Researcher: The target is the host cell attachment protein from Sphingopyxis sp. Root1497: MQLPHGAHVAVADGERFVLFRNDGDAAIINLVDAVSPEVETSNRSGASPEVRDLDERGHAAGVAALLNKRVLDNDIEKLLIVADPHTLGVMRGHYHGELEKRLIGEIAKTLTNADTAQIEQAISAA

The starting design is a 93-residue minibinder: SEEAEREYEEERRFTMRVLQRYMVALQINAEIFQEVLRRKEERRRRGESDEEEDEEDDRRLESLREHMAEYLEDMERVREILRRLDRRYEEAQ

Predicted starting complex, target first:
């Protein structure tokens, strides 16, 4: 897909979140760090499946809430979301209507451990 | 045993952190809710309100309320898990 200049890209999974902005143009994507809020990672050793599921759901809900706020503050005008299918499914349940208006796409892939070039490639190929 | 106590403490700490995640999400939504209300009231006070803006703000407020209700439901599930965890540990003592 083509990503407009200045568009934001949110990359998340069940534990992590990173926010980028495209400093490139629609044909040549150049993602730069867009001041990602720190999200605490945790040791999930010993946690039951029910607790782990609620943790991942709570994380996804928190990411969606944060993106909603950035959109409503007019800090984000165009948004692409990249997340694994489970995280994306939870986030969709929490999108504010204004975020939905500004959402240019979703990519159902886990890319939180990918480097910037790999993320740019995944977006270009979408 | 010492190992059982360590496992309980770790599981409880993790579960409390899950509750905290929902509390943060809830706080963010409450802040947005308050800001929408503030802007709506300010427009009304200035005599600048109109029907379209009021309806849009009302939809935003309703959506935020629905999301917060969902967080509260999940938080109650987390609290129940904590109660079950504590009960199991106390019964094993």
């Amino acid at each position: 897909m083509q990503l407009p200049h200045g568009a934001h890209v949110a990359v998340a999974d069940g534990e992590r979140f990173v926010l980028f902005r495209n400093d490139g143009d629609a044909a040549i994507i150049n993602l730069v760090d867009a001041v990602s809020p720190e999200v605490e990672t945790s040791n999930r050793s010993g946690a039951s499946p029910e607790v782990r599921d609620l943790d991942e759901r709570g994380h996804a809900a928190g990411v969606a809430a944060l993106l909603n706020k950035r959109v409503l503050d007019n800090d984000i005008e165009k948004l692409l979301i990249v997340a694994d299918p489970h995280t994306l499914g939870v986030m969709r349940g929490h999108y504010h209507g204004e975020l939905e208006k500004r959402l240019i796409g979703e990519i159902a892939k886990t890319l939180t451990n990918a480097d910037t070039a790999q993320i740019e490639q995944a977006i270009s190929a979408a | 045993s010492e190992e059982a106590e360590r496992e309980y403490e770790e599981e409880r700490r993790f579960t409390m952190r899950v509750l905290q995640r929902y509390m943060v999400a809830l706080q963010i939504n409450a802040e947005i809710f308050q800001e929408v209300l503030r802007r709506k009231e300010e427009r009304r006070r200035r005599g600048e309100s109109d029907e379209e803006e009021d309806e849009e703000d009302d939809r935003r407020l309703e959506s935020l309320r629905e999301h917060m209700a969902e967080y509260l439901e999940d938080m109650e599930r987390v609290r129940e898990i904590l109660r079950r965890l504590d009960r199991r540990y106390e019964e094993a003592q």

How does it sit?

Modeller: Two binder helices lie along the target helix that carries Leu54 and Asp55, also reaching the loop at Glu40 and the patch around His94. All structures and binding outcomes here are computed predictions, not measurements. Each variant is compared with the template, the best design so far.

Researcher: In the binder's first helix, Arg17 touches target Glu40 and hydrogen-bonds to Ser42, while Ile32 rests on target Lys69 and Leu72. Could Arg17Ala/Ile32Phe weaken the interaction?

Modeller: Yes, the prediction is weaker binding. Ala17 has no lasting contact, and Phe32 keeps only target Leu72. Either loss could be responsible.

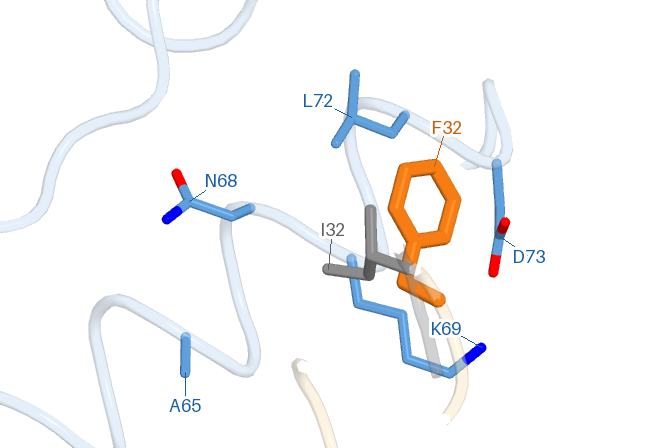
Ile32Phe near target Lys69 and Leu72, with the old side chain gray, the new one orange and target residues blue. Throughout, dashed lines are the polar contacts of just the one model drawn; the description keeps to bonds found in a majority of the models.

Researcher: Binder Glu11 grazes target Gly46 and Ser48, and binder Ile28 meets target Ala65 and Lys69. Does Glu11Thr/Ile28Leu strengthen binding?

Modeller: No, predicted binding stays about the same. Thr11 remains peripheral, and Leu28 lies against target Ala65 and Leu66, apparently trading one hydrophobic fit for another.

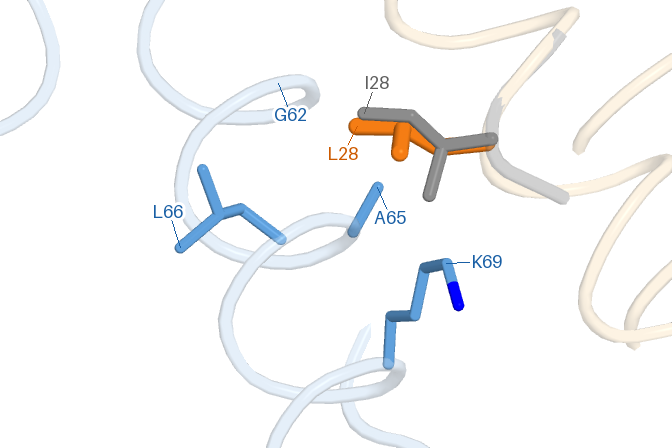
Ile28Leu beside target Ala65, Leu66 and Lys69.

Researcher: In the second helix, Glu56 has no steady target partner, while Arg77 lies on target Leu54, near the like-charged Arg57. Could Glu56Asp/Arg77Tyr give a tighter hold?

Modeller: No, the modelled hold is looser. Asp56 makes no contact either. Tyr77 touches target Leu54 and hydrogen-bonds to Glu50, but binder Val78 loses Leu54. The ring may disturb that packing, though the two replacements are not separated.

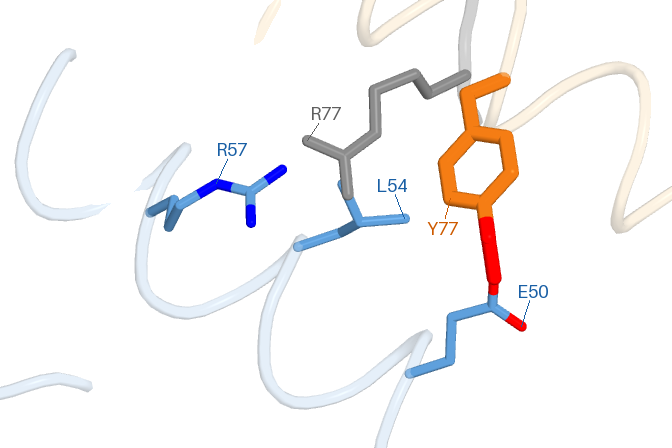
Arg77Tyr with target Glu50, Leu54 and Arg57.

Researcher: Binder Ile81 sits against target Glu50 and Val51, and binder Glu11 only skims the target. Does binding survive Glu11Lys/Ile81Leu?

Modeller: Yes, it is predicted to stay essentially intact. Lys11 settles on target Gly46, and Leu81 keeps both partners, as seems reasonable for a similarly sized hydrophobic residue.

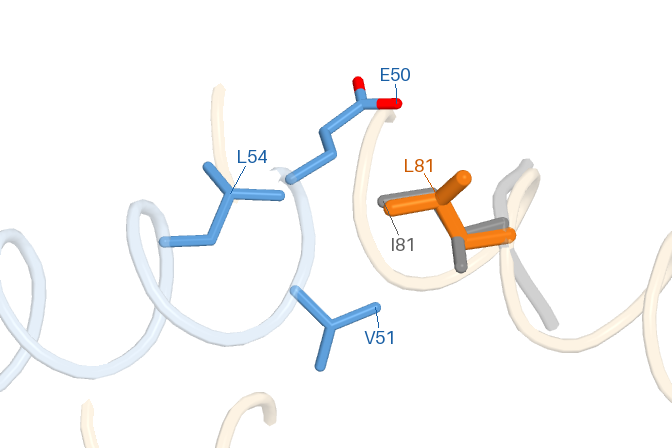
Ile81Leu with target Glu50, Val51 and Leu54.

Researcher: Binder Val18 contacts target Leu54 and Asp55, and binder His67 contacts target His94. With Val18Ala/His67Phe, does the binder become less sticky?

Modeller: No, it is predicted to become stickier, and this variant becomes the template. Ala18 retains target Asp55, while Phe67 reaches both His94 and Tyr95. Binder Phe14, Arg21 and Ala25 gain contacts with target Arg52, His59 and Ala61, respectively. A smaller residue at 18 may let the helix settle closer, but this pair cannot apportion the credit.

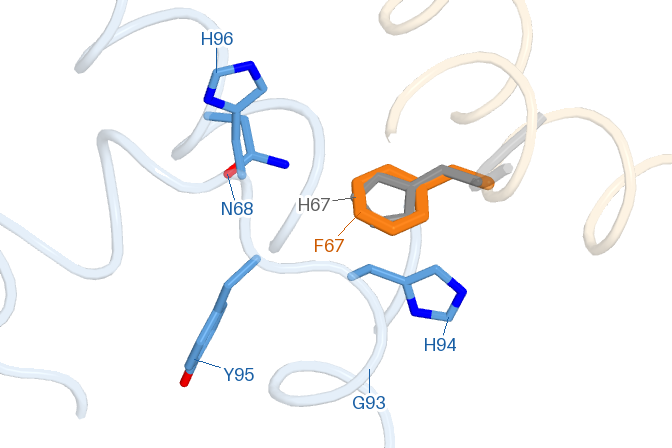
His67Phe beside target His94 and Tyr95.

Researcher: Binder Tyr22 covers target Leu54, Arg57 and Gly58, hydrogen-bonding to the backbone at Leu54 and Gly58. Could Tyr22Asn weaken the interaction?

Modeller: Yes, the predicted weakening is large. Asn22 hardly reaches the target, and binder Arg21 loses its hydrogen bond to target His59. Glycine leaves backbone exposed, which a long ring with a hydroxyl probably exploits far better than a short amide.

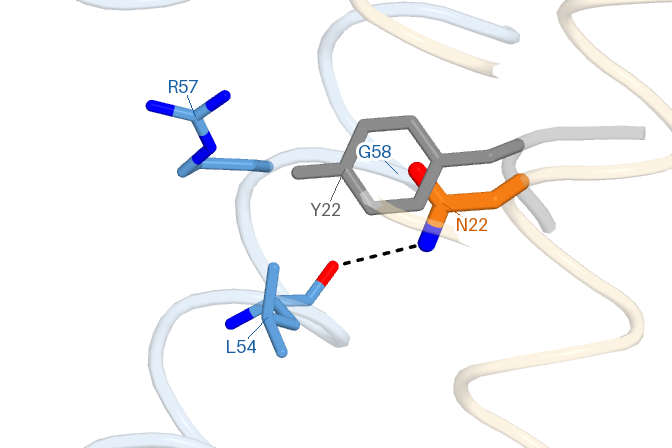
Tyr22Asn over target Leu54, Arg57 and Gly58.

Researcher: Binder Phe67 leans on target His94 and Tyr95. Does Phe67Met strengthen binding?

Modeller: No, computed binding gets much weaker. Met67 touches only His94. Binder Tyr71 gains a hydrogen bond to that histidine, but binder Glu70 loses one, and binder Tyr22 loses its bond to target Gly58. A flexible chain may be a poor substitute for a flat ring here.

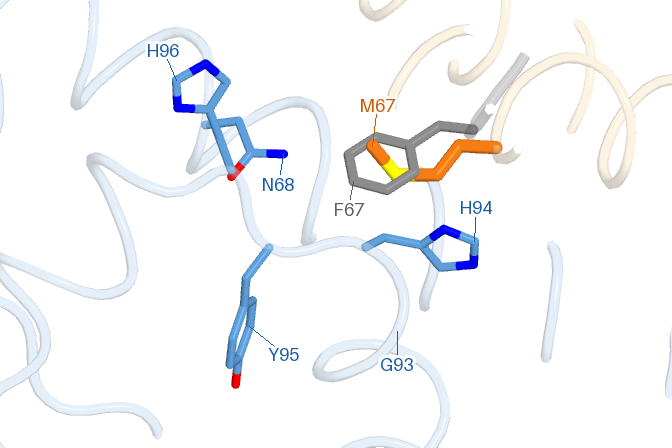
Phe67Met near target His94 and Tyr95.

Researcher: Binder Arg84 forms a salt bridge with target Glu50. Could Arg84Asn tighten the hold?

Modeller: No, the expected hold stays similar, although Asn84 has no steady contact. A bridge at the interface edge probably adds little, because water competes for both charges.

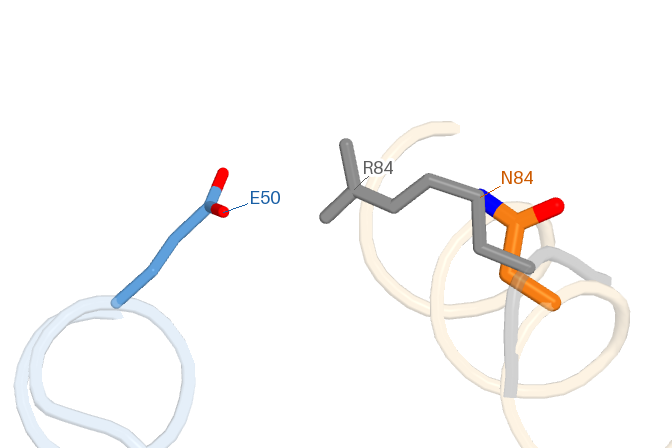
Arg84Asn opposite target Glu50.

Researcher: Binder Arg21 lies along target Asp55, Gly58 and His59, forming a salt bridge with Asp55 and hydrogen bonds to His59 and the Glu40 backbone. Binder Arg39 brushes target Leu72. Does binding survive Arg21Lys/Arg39Met intact?

Modeller: No, it weakens in the prediction. Lys21 keeps the bridge and packing but loses both hydrogen bonds, and Met39 has no lasting contact. Arginine's branched tip can serve several partners at once, so I suspect position 21, without proof.

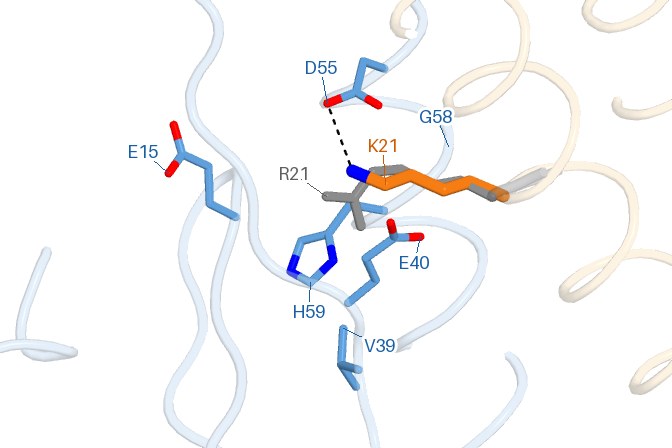
Arg21Lys among target Glu40, Asp55, Gly58 and His59.

Researcher: Binder Glu31 just reaches target Lys69, and binder Tyr71 nestles against target Ala61 and His94. Does Glu31Asp/Tyr71Phe make the binder less sticky?

Modeller: Yes, far less by prediction. No reliable binding arrangement emerges, so contacts cannot say whether the shortened acid or the missing hydroxyl is responsible.

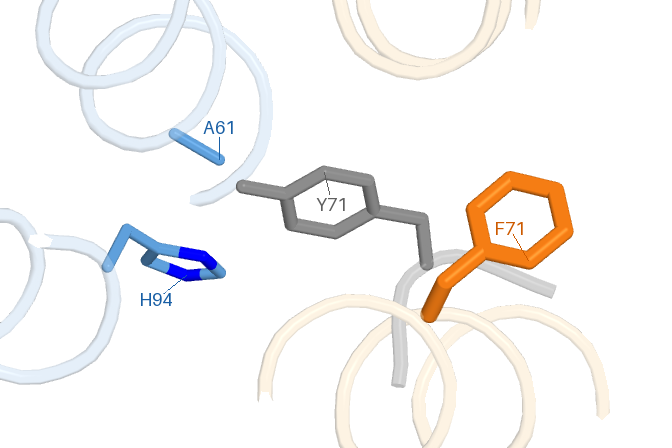
Tyr71Phe with target Ala61 and His94, in an uncertain pose.

Researcher: In the template, binder Arg77 forms a salt bridge with target Glu50 and rests on Leu54. Could Arg77Gly weaken the interaction?

Modeller: Yes, it is predicted to weaken greatly. Gly77 loses both contacts, binder Asp74 leaves target Leu54, and binder Glu70 loses its bond to target His94. A new bridge from binder Arg17 to target Glu40 does not compensate. Glycine probably both uncovers the leucine and loosens the helix.

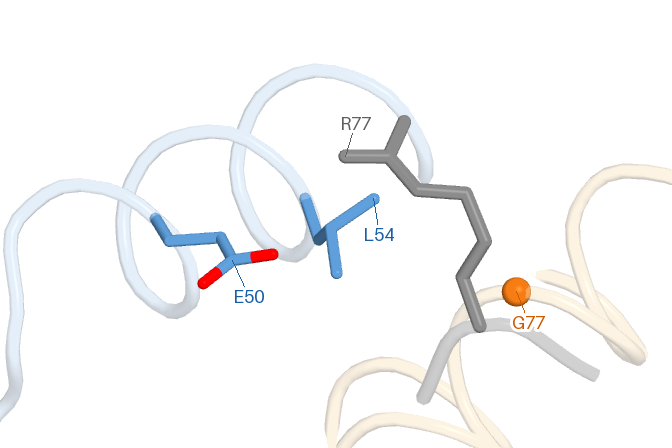
Arg77Gly beside target Glu50 and Leu54.

Researcher: Binder Arg60 touches target Leu72 and His96 and forms a salt bridge with Glu98. Does Arg60Glu strengthen binding?

Modeller: Yes, modelled binding strengthens, making this the new template. Glu60 gives up the bridge but lies against target His96 and hydrogen-bonds to it. A carboxylate may suit that histidine better, enough to outweigh the lost contacts.

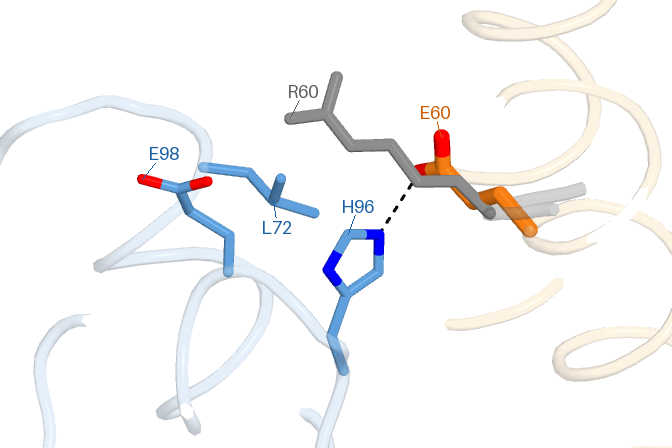
Arg60Glu with target Leu72, His96 and Glu98.

Researcher: Binder Arg17 now pairs with target Asp55 but sits near the positive Arg44. Could Arg17Lys give a tighter hold?

Modeller: No, the computed hold is similar. Lys17 keeps the salt bridge and hydrogen-bonds to target Ser42, suggesting that either positive side chain serves.

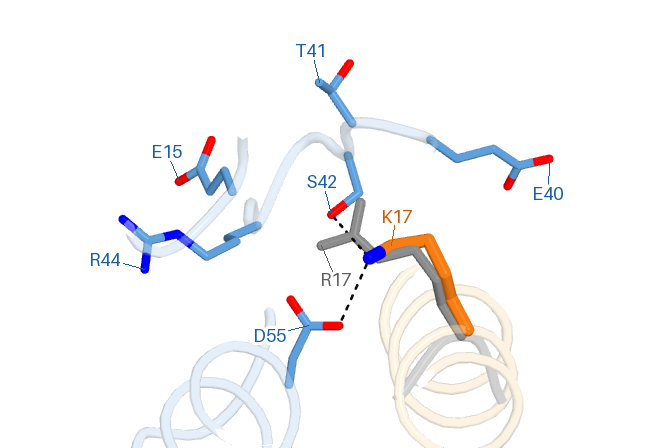
Arg17Lys near target Ser42, Arg44 and Asp55.

Researcher: Binder Ala18 sits on target Leu54 and Asp55, and binder Ile81 on target Glu50 and Val51. Does binding survive Ala18Met/Ile81Met intact?

Modeller: No, it is expected to weaken. Met18 adds target Val51, and Met81 trades Glu50 for Leu54. Meanwhile target Asp55 loses its bridge to binder Arg17 and its packing with binder Arg21. Bulk at 18 may crowd that network, though Met81 could contribute.

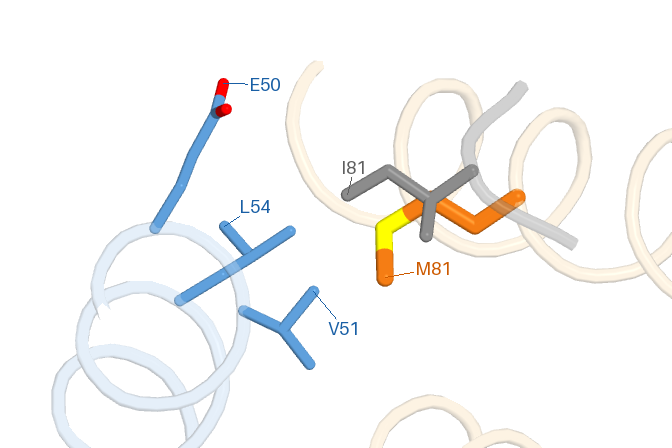
Ile81Met with target Glu50, Val51 and Leu54.

Researcher: Binder Leu61 has no steady contact with the target. With Leu61Arg, does the binder become less sticky?

Modeller: Yes, much less in the model. Arg61 makes no contact either, yet the binder shifts. It gains links to target Asn68 and Lys101, but binder Arg17 loses its bridge to target Asp55, and binder Arg21 leaves target His59. The leucine may support the binder's own fold, where a charge would be disruptive.

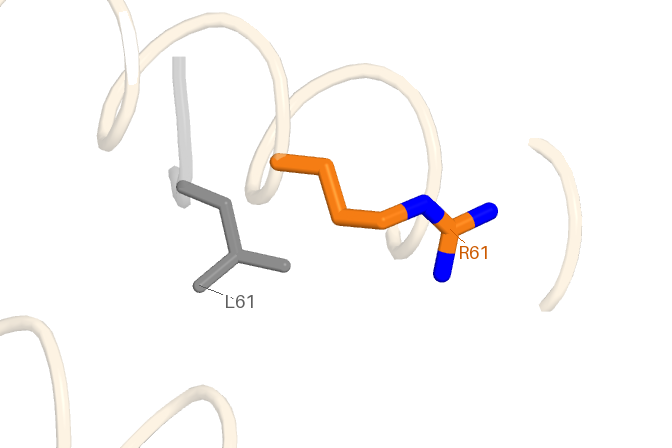
Leu61Arg, with the old binder laid onto the new pose and no target residue near enough to draw.

Researcher: Back at binder Phe67, against target His94 and Tyr95, could Phe67Leu weaken the interaction?

Modeller: Yes, predicted binding falls sharply. Leu67 keeps only His94, and binder Arg21 loses its hydrogen bond to target His59. As with methionine, hydrophobicity alone seems insufficient.

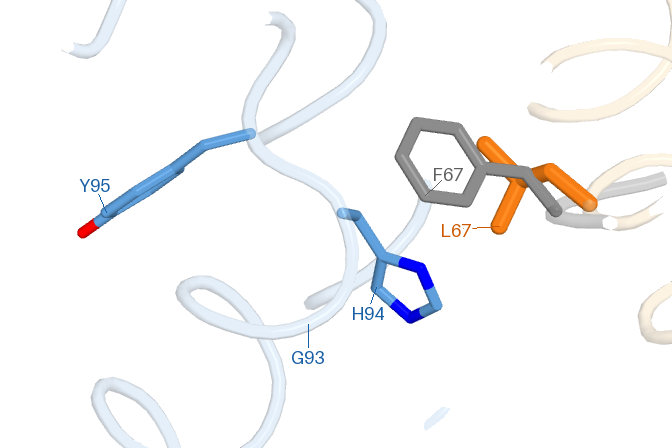
Phe67Leu beside target His94 and Tyr95.

Researcher: Does Phe67His, restoring the original residue at that same patch, strengthen binding?

Modeller: No, predicted binding stays about the same, so the template keeps Phe67. His67 touches target His94 and hydrogen-bonds to the Gly93 backbone. It misses Tyr95, as methionine and leucine do, so a flat ring may matter more than that contact. This also hints that Ala18 drives the earlier paired gain, although the template has since changed.

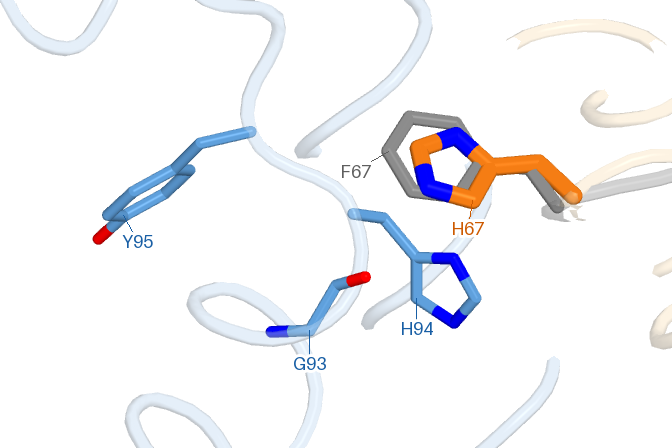
Phe67His with target Gly93, His94 and Tyr95.

Researcher: Which design comes out best overall?

Modeller: The one carrying Val18Ala/Arg60Glu/His67Phe, with a confidently modelled interface and far better predicted binding than the start: SEEAEREYEEERRFTMRALQRYMVALQINAEIFQEVLRRKEERRRRGESDEEEDEEDDRELESLREFMAEYLEDMERVREILRRLDRRYEEAQ

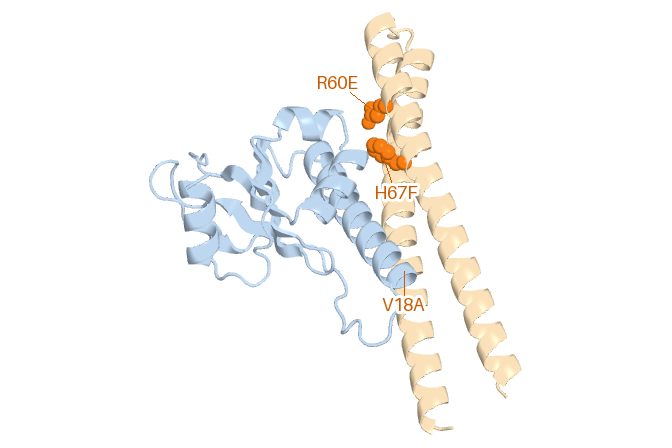
The final complex, with the target pale blue, the binder pale orange and side chains that differ from the start as orange spheres.

Researcher: What does this target want from a binder?

Modeller: The predictions favor tyrosine at binder position 22 over target Leu54 and Gly58, a ring such as phenylalanine or histidine at 67 against target His94, glutamate at 60 beside target His96, and arginine at 77 covering target Leu54. On the less certain evidence of paired replacements, they also favor a small residue at 18, arginine at 21 and a positive residue at 17 around target Asp55, along with keeping Glu31 and Tyr71. Binder positions 11 and 84 look tolerant, and leucine appears to serve at 28 and 81. The predictions argue against a short amide at 22, methionine or leucine at 67, glycine at 77, and arginine in place of Leu61, even though that leucine lies outside the interface.